# A nanobody on a PIN domain: reading the interface

## The surface the binder covers

The target is a PIN domain-containing protein from Cytophagales. The nanobody covers a patch that is both greasy and acidic. The target's Phe25, Leu28, Leu59, Phe67 and Ile71 offer nonpolar surface, while its Glu29, Glu32, Asp60, Asp63 and Asp66 bring negative charge. Gln19 and Gln20 lie at one edge, Arg74 at another.

Nothing here was tested at the bench: structures and effects on binding alike are computed by a model. Residues are numbered sequentially along each chain, not by an antibody scheme.

Target sequence: MKPIIVVDANILMSALITQQGKIAFALLEASERYRLVSCHFLYVELFKHKDKLVKLSGLDEPDFLDFLLGILNRVEFQSESLLPVDVVNKARLLVADIDPRDIYYVALTIHLRARLWTGDRKLAEALQKKGISFLCSTADVLS

Starting nanobody, the first parent: EVQLVESGGGLVQAGGSLRLSCVASGITVSSAFLAWYRQPPGNERDWVATIYRSTIKYADSVKGRFTVSRDNAKNTLYLQMNSLEPEDTATYYCWDLLNPIWGQGTLVTVSS

## CDR3 over Phe25 and Leu28

Problem: Is binding lost with tryptophan 95 to valine and proline 100 to valine, both in CDR3?

Solution: Yes, binding is predicted to decline sharply, and the parent stays. In the parent, Trp95 packs against the target's Phe25, and Pro100 against its Leu28, Glu32 and Arg74. The mutant has no reliable modelled placement, so its new contacts can't be read. Perhaps valine is too small to replace tryptophan's broad ring.

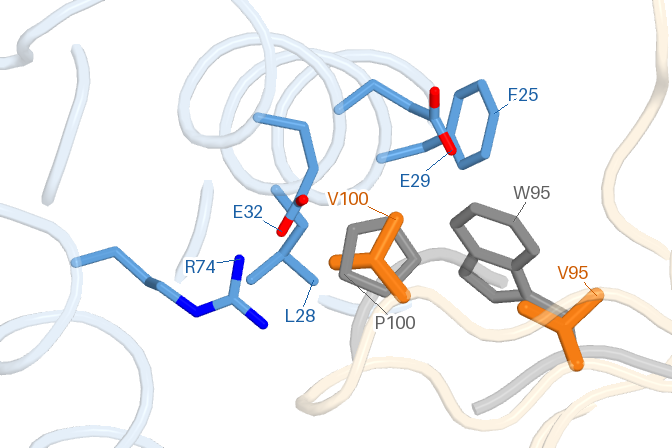
Close-up of tryptophan 95 to valine and proline 100 to valine, old side chains gray and new ones orange, near the target's Phe25, Leu28 and Glu32 in blue. In every panel, a dashed line is a polar contact in that particular model; the text follows the consensus of the predictions, so the two can differ.

## CDR1 and CDR2 beside the acidic patch

Problem: Could you please describe how the mutant with phenylalanine 33 to leucine (CDR1), threonine 50 to serine (CDR2) and leucine 97 to phenylalanine (CDR3) fares against the target compared with the parent?

Solution: It is predicted to fare far worse, so the parent is kept. Phe33 lies against the target's Leu59, Asp66 and Phe67, and Leu97 against Gln19; Thr50 has only slight contact with Gln20. The mutant's pose is too uncertain to interpret. Losing the aromatic ring at 33 may matter, but the three mutations can't be separated.

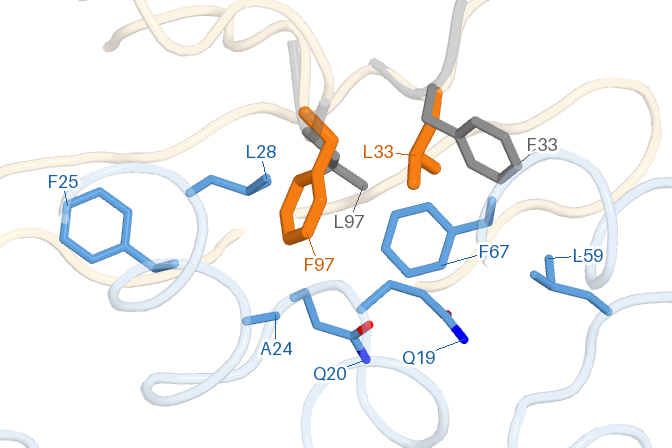
Close-up of phenylalanine 33 to leucine and leucine 97 to phenylalanine, with the target's Gln19, Leu59 and Phe67.

Problem: Is this nanobody a worse binder after phenylalanine 33 to tyrosine, arginine 53 to glycine and lysine 57 to asparagine than the parent is?

Solution: Yes, it is predicted to bind much worse, and the parent remains. In CDR2, the parent's Arg53 forms salt bridges with the target's Asp63 and Asp66, while Lys57 hydrogen-bonds to Gln19 and to the backbone of Ser57. The model can't place the mutant dependably. A likely cost is charge: two positive side chains disappear beside an acidic surface.

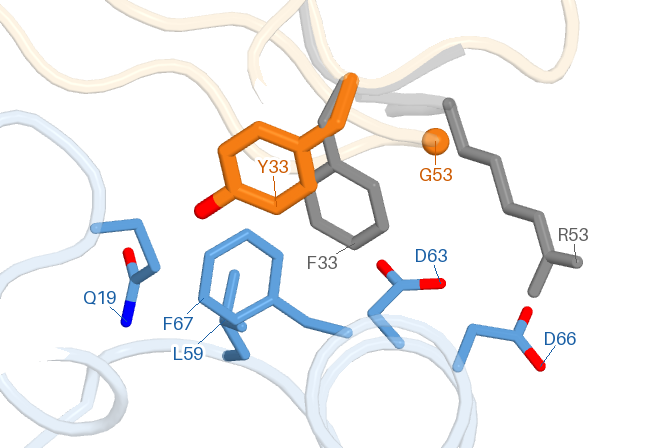
Close-up of phenylalanine 33 to tyrosine and arginine 53 to glycine, with the target's Asp63, Asp66 and Phe67.

Problem: Is the mutant with tryptophan 95 to methionine and proline 100 to methionine a stronger or weaker binder than the parent?

Solution: Weaker, by a large predicted margin; the parent is unchanged. Trp95 again gives up its packing on the target's Phe25, and Pro100 its contacts with Leu28, Glu32 and Arg74. No dependable pose shows what methionine does instead. Methionine is large and nonpolar but not aromatic, which may be what Phe25 misses.

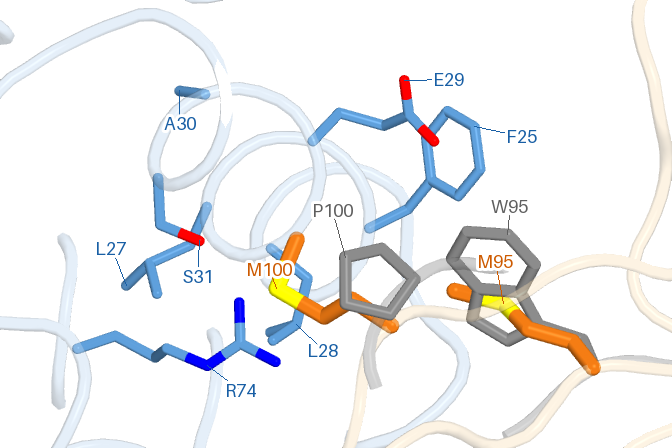
Close-up of tryptophan 95 to methionine and proline 100 to methionine, the mutant laid onto the parent's pose, with the target's Phe25, Leu28 and Arg74.

Problem: Would phenylalanine 33 to tyrosine, leucine 97 to histidine and proline 100 to isoleucine be a step backward for this nanobody?

Solution: Yes, binding is predicted to worsen greatly, and the parent holds its place. These positions meet the target's Phe67, Gln19 and Leu28 respectively, among other residues. The mutant's contacts remain unknown for want of a trustworthy pose. Histidine is more polar than leucine and may suit a packing position less well, though any of the three could be responsible.

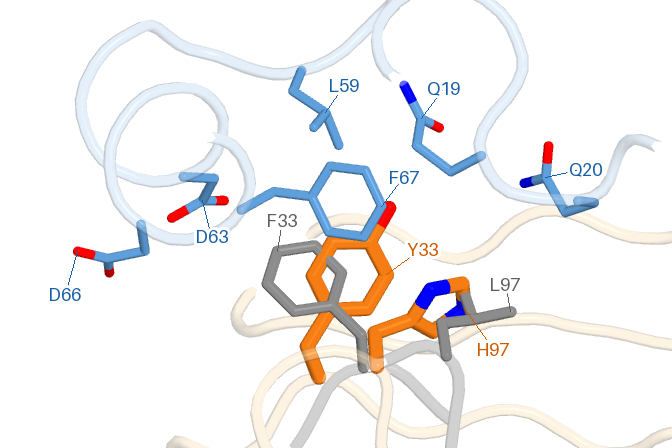
Close-up of phenylalanine 33 to tyrosine and leucine 97 to histidine, with the target's Gln19, Asp66 and Phe67.

Problem: Is the mutant with arginine 53 to glycine, threonine 55 to serine and lysine 57 to asparagine, all in CDR2, worse at binding than the parent?

Solution: Yes, much worse by prediction, so the parent carries on. Arg53 and Lys57 supply the salt bridges and hydrogen bonds already described; Thr55 only grazes the target's Gly58, Leu59 and Asp63. The mutant can't be placed with confidence. Lost positive charge is again a plausible cause.

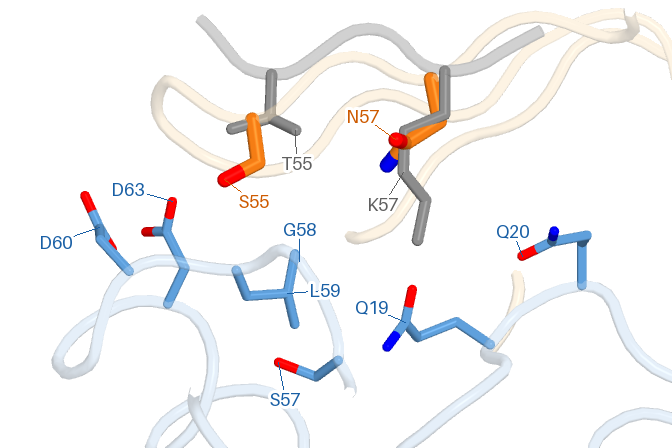
Close-up of threonine 55 to serine and lysine 57 to asparagine, with the target's Gln19, Ser57 and Asp63.

## The Leu59 and Phe67 surface

Problem: Is binding lost with tyrosine 52 to methionine in CDR2 and asparagine 99 to lysine in CDR3?

Solution: No, it is predicted to be gained, and this mutant becomes the parent. Tyr52 packs on the target's Asp63 and hydrogen-bonds to Asp66; Met52 gives up that bond but packs on Gln19, Leu59 and Asp63. Nearby, the unchanged Ser54 gains hydrogen bonds to Asp60 and Asp63. Position 99 has little contact either way. Methionine's nonpolar chain probably suits Leu59.

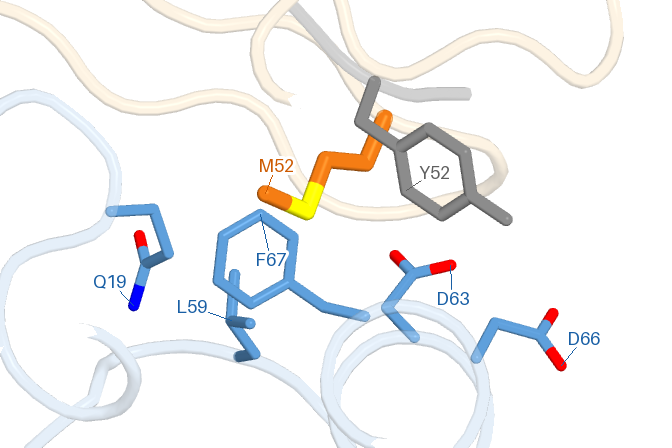
Close-up of tyrosine 52 to methionine, with the target's Leu59, Asp63 and Asp66.

Problem: Could you please describe how the mutant with leucine 98 to valine and proline 100 to glutamine, both in CDR3, fares against the target compared with the parent?

Solution: It is expected to fare far worse, and the parent stays. Leu98 packs on the target's Phe67, Gly70 and Ile71; Val98 reaches only Phe67, though its backbone still hydrogen-bonds to Arg74. Position 100 trades Glu32 for Leu28. The shorter valine probably fills the nonpolar surface less well.

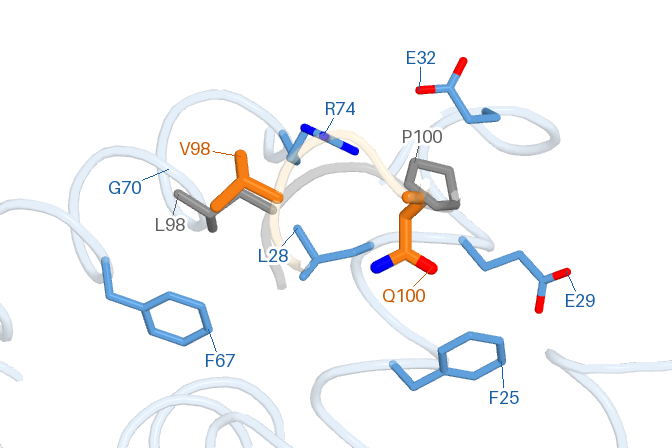
Close-up of leucine 98 to valine and proline 100 to glutamine, with the target's Leu28, Glu32 and Phe67.

Problem: Is this nanobody a worse binder after phenylalanine 33 to histidine, serine 54 to phenylalanine and leucine 98 to phenylalanine than the parent is?

Solution: No, it is predicted to bind better, and it takes over as the parent. His33 keeps packing on the target's Phe67 and adds a hydrogen bond to Asp66. Phe54 swaps serine's side-chain hydrogen bonds for packing on Asp60, Pro62 and Asp63. Phe98 adds Leu28 and Arg74 to leucine's contacts. The extra aromatic surface may outweigh the loss of Arg53's salt bridge with Asp66.

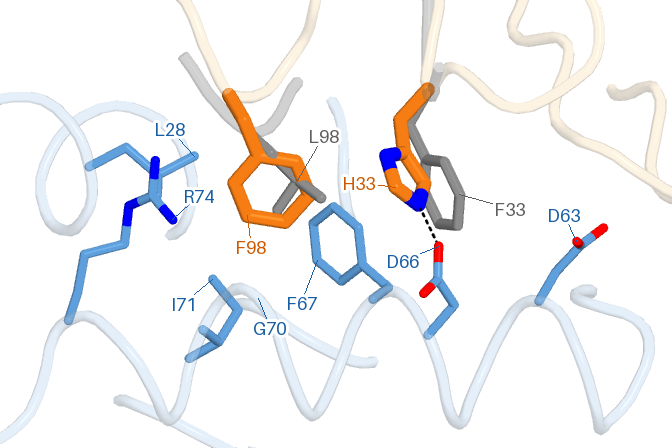
Close-up of phenylalanine 33 to histidine and leucine 98 to phenylalanine, with the target's Asp66, Phe67 and Ile71.

Problem: Is the mutant with leucine 97 to isoleucine and proline 100 to leucine a stronger or weaker binder than the parent?

Solution: Neither; it is predicted to be about on par, and the parent is retained. Ile97 loosens leucine's packing on the target's Phe67, while Leu100 packs on Leu28 and Glu32, where proline has no steady contact. These nonpolar changes may roughly cancel.

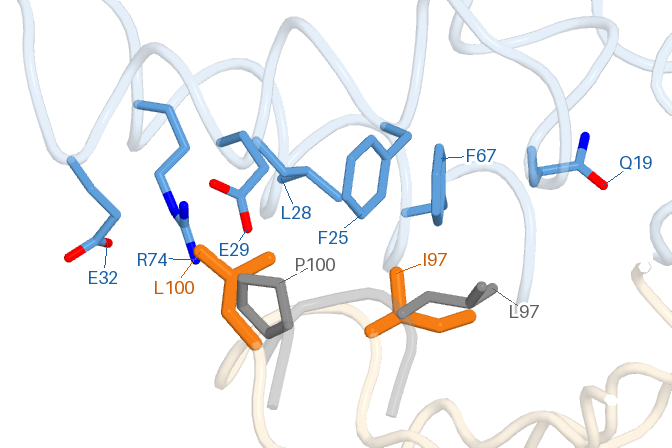
Close-up of leucine 97 to isoleucine and proline 100 to leucine, with the target's Leu28, Glu32 and Phe67.

## CDR2 around Asp60 and Asp63

Problem: Would phenylalanine 54 to threonine and threonine 55 to isoleucine be a step backward for this nanobody?

Solution: Yes, binding is predicted to worsen greatly; the parent stands. Thr54 gains hydrogen bonds to the target's Asp60 and Asp63 but loses phenylalanine's packing on them and on Pro62. Ile55 still packs on Leu59, yet loses threonine's side-chain hydrogen bonds to Asp63 and the backbone of Asp60. Isoleucine has no hydroxyl with which to replace them, a probable handicap here.

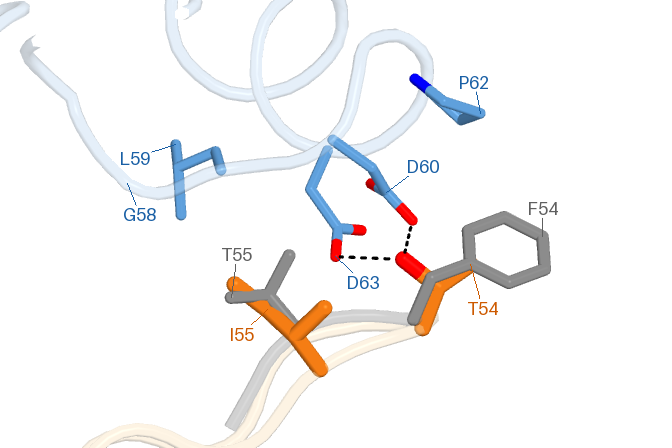
Close-up of phenylalanine 54 to threonine and threonine 55 to isoleucine, with the target's Leu59, Asp60 and Asp63.

Problem: Is the mutant with arginine 53 to phenylalanine, phenylalanine 54 to leucine and leucine 97 to serine worse at binding than the parent?

Solution: Yes, far worse by prediction, and the parent persists. Position 53 keeps its backbone hydrogen bond to the target's Asp63. Leu54 drops the packing on Asp63, and Ser97 that on Phe67. Small, polar serine probably serves the nonpolar Phe67 poorly, but the shares of blame are unresolved.

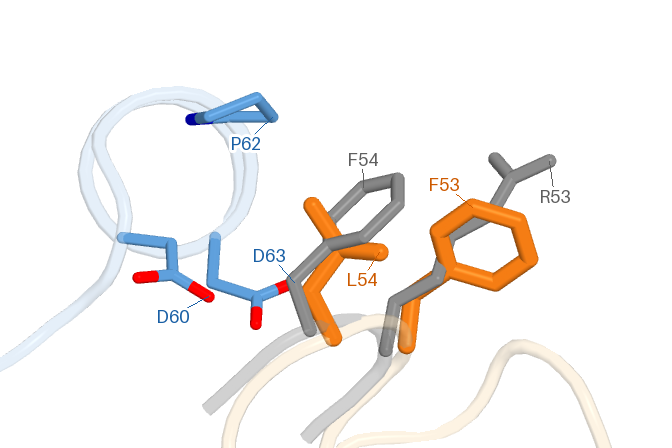
Close-up of arginine 53 to phenylalanine and phenylalanine 54 to leucine, with the target's Asp60, Pro62 and Asp63.

Problem: Is binding lost with phenylalanine 54 to tyrosine, tryptophan 95 to tyrosine and phenylalanine 98 to methionine?

Solution: No, a gain is predicted, and this mutant becomes the parent. Tyr54 and Tyr95 preserve the earlier contacts, with the target's Asp60, Pro62 and Asp63 and with Phe25 respectively. Met98 keeps Phe67 and Gly70 but gives up packing on Leu28, Ile71 and Arg74. Elsewhere, Lys99 gains a backbone hydrogen bond to Arg74, and Pro100 packs on Leu28. These contacts don't clearly account for the gain.

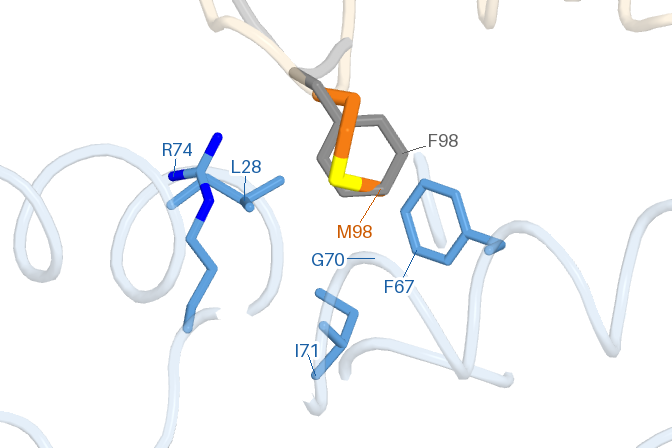
Close-up of phenylalanine 98 to methionine, with the target's Leu28, Phe67 and Ile71.

Problem: Could you please describe how the mutant with arginine 53 to lysine, tyrosine 54 to serine and leucine 97 to isoleucine fares against the target compared with the parent?

Solution: It is predicted to fare far worse, leaving the parent in place. Lys53 retains the backbone hydrogen bond to the target's Asp63. Ser54 hydrogen-bonds to Asp60 and Asp63 but loses tyrosine's packing on them and Pro62, and Ile97 has weaker contact with Phe67. Loss of the aromatic ring at 54 is a likely contributor.

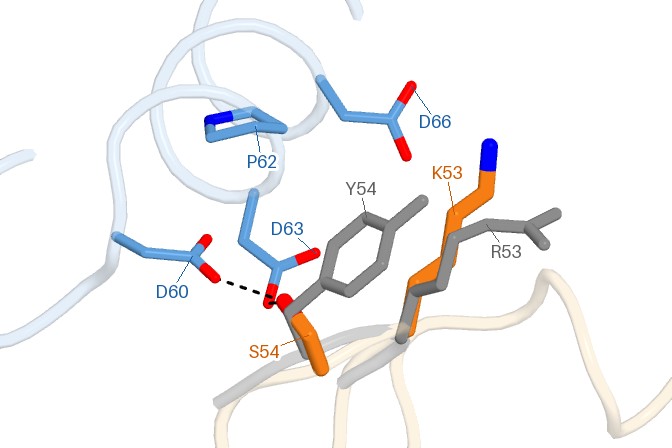
Close-up of arginine 53 to lysine and tyrosine 54 to serine, with the target's Asp60, Pro62 and Asp63.

Problem: Is this nanobody a worse binder after threonine 55 to isoleucine and lysine 57 to tyrosine than the parent is?

Solution: Yes, it is predicted to bind much worse, and the parent is kept. The modelled pose itself changes: Ile55 now packs on the target's Gln20, and Tyr57 on Phe25, with a hydrogen bond to the backbone of Gln20. Gone are threonine's bonds around Asp60 and Asp63 and lysine's to Gln19 and Ser57. Replacing two polar anchors with bulkier groups may disfavor the original pose.

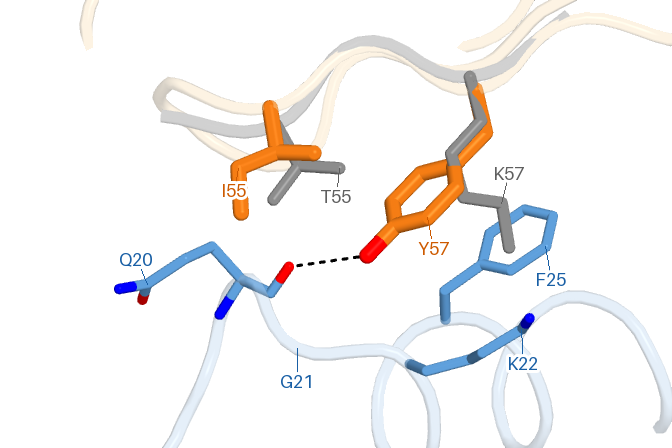
Close-up of threonine 55 to isoleucine and lysine 57 to tyrosine, the parent laid onto the mutant's pose, with the target's Gln20 and Phe25.

Problem: Is the mutant with arginine 53 to glycine, lysine 57 to threonine and leucine 97 to phenylalanine a stronger or weaker binder than the parent?

Solution: Weaker, by a wide predicted margin; the parent remains. Thr57 has no steady contact, whereas lysine reaches the target's Gln19, Ser57 and Gly58. Gly53 only grazes Asp63, and Phe97 trades Phe67 for Gln20 and Leu28. Threonine is shorter and uncharged, which probably hurts at 57.

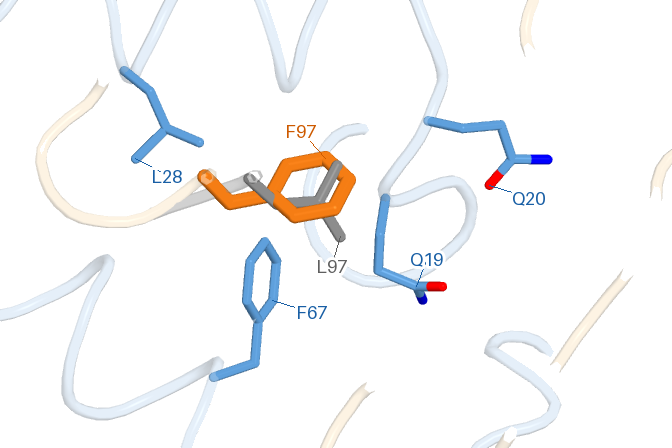
Close-up of leucine 97 to phenylalanine, with the target's Gln19, Leu28 and Phe67.

## The assembled interface

The overall best is the parent that carries His33, Met52, Tyr54, Tyr95, Met98 and Lys99. It is predicted to bind far better than the starting nanobody.

Final sequence: EVQLVESGGGLVQAGGSLRLSCVASGITVSSAHLAWYRQPPGNERDWVATIMRYTIKYADSVKGRFTVSRDNAKNTLYLQMNSLEPEDTATYYCYDLMKPIWGQGTLVTVSS

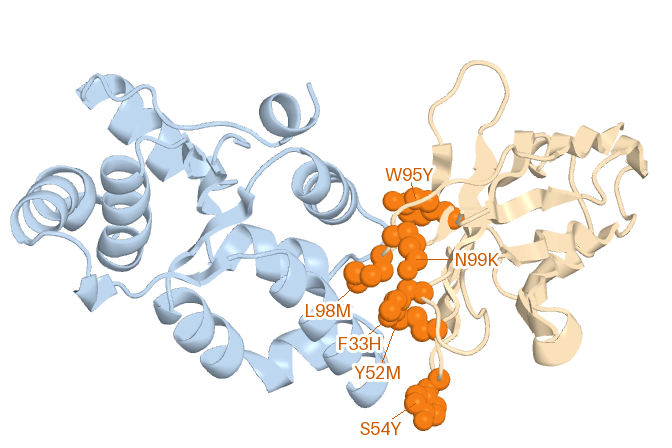
The whole final complex, target pale blue and nanobody pale orange, with side chains that differ from the start as orange spheres.

## What this target wants from a binder

The predictions favor an aromatic residue at binder position 54, against the target's Asp60, Pro62 and Asp63: phenylalanine and tyrosine appear in improved mutants, while serine, threonine and leucine appear in poorer ones. Position 95 also favors a ring against Phe25, with tryptophan or tyrosine preferable to valine or methionine.

At 98, a long or large nonpolar side chain suits Phe67 and Gly70; methionine and phenylalanine do well, valine poorly. Methionine at 52 fits beside Leu59. Histidine at 33 can meet both Asp66 and Phe67, though its own share of the gain is unproven, as is the harm from leucine or tyrosine there.

Keep threonine 55 and lysine 57 for their hydrogen bonds; every tested replacement sits in a much weaker mutant, always alongside other mutations. The same caution supports arginine 53. Leucine remains the safest choice at 97, while proline at 100 has one apparently tolerable alternative, leucine, tested only together with isoleucine 97.

Avoid trading the ring at 54 for small polar groups, trimming nonpolar bulk at 98, or removing the polar anchors at 55 and 57.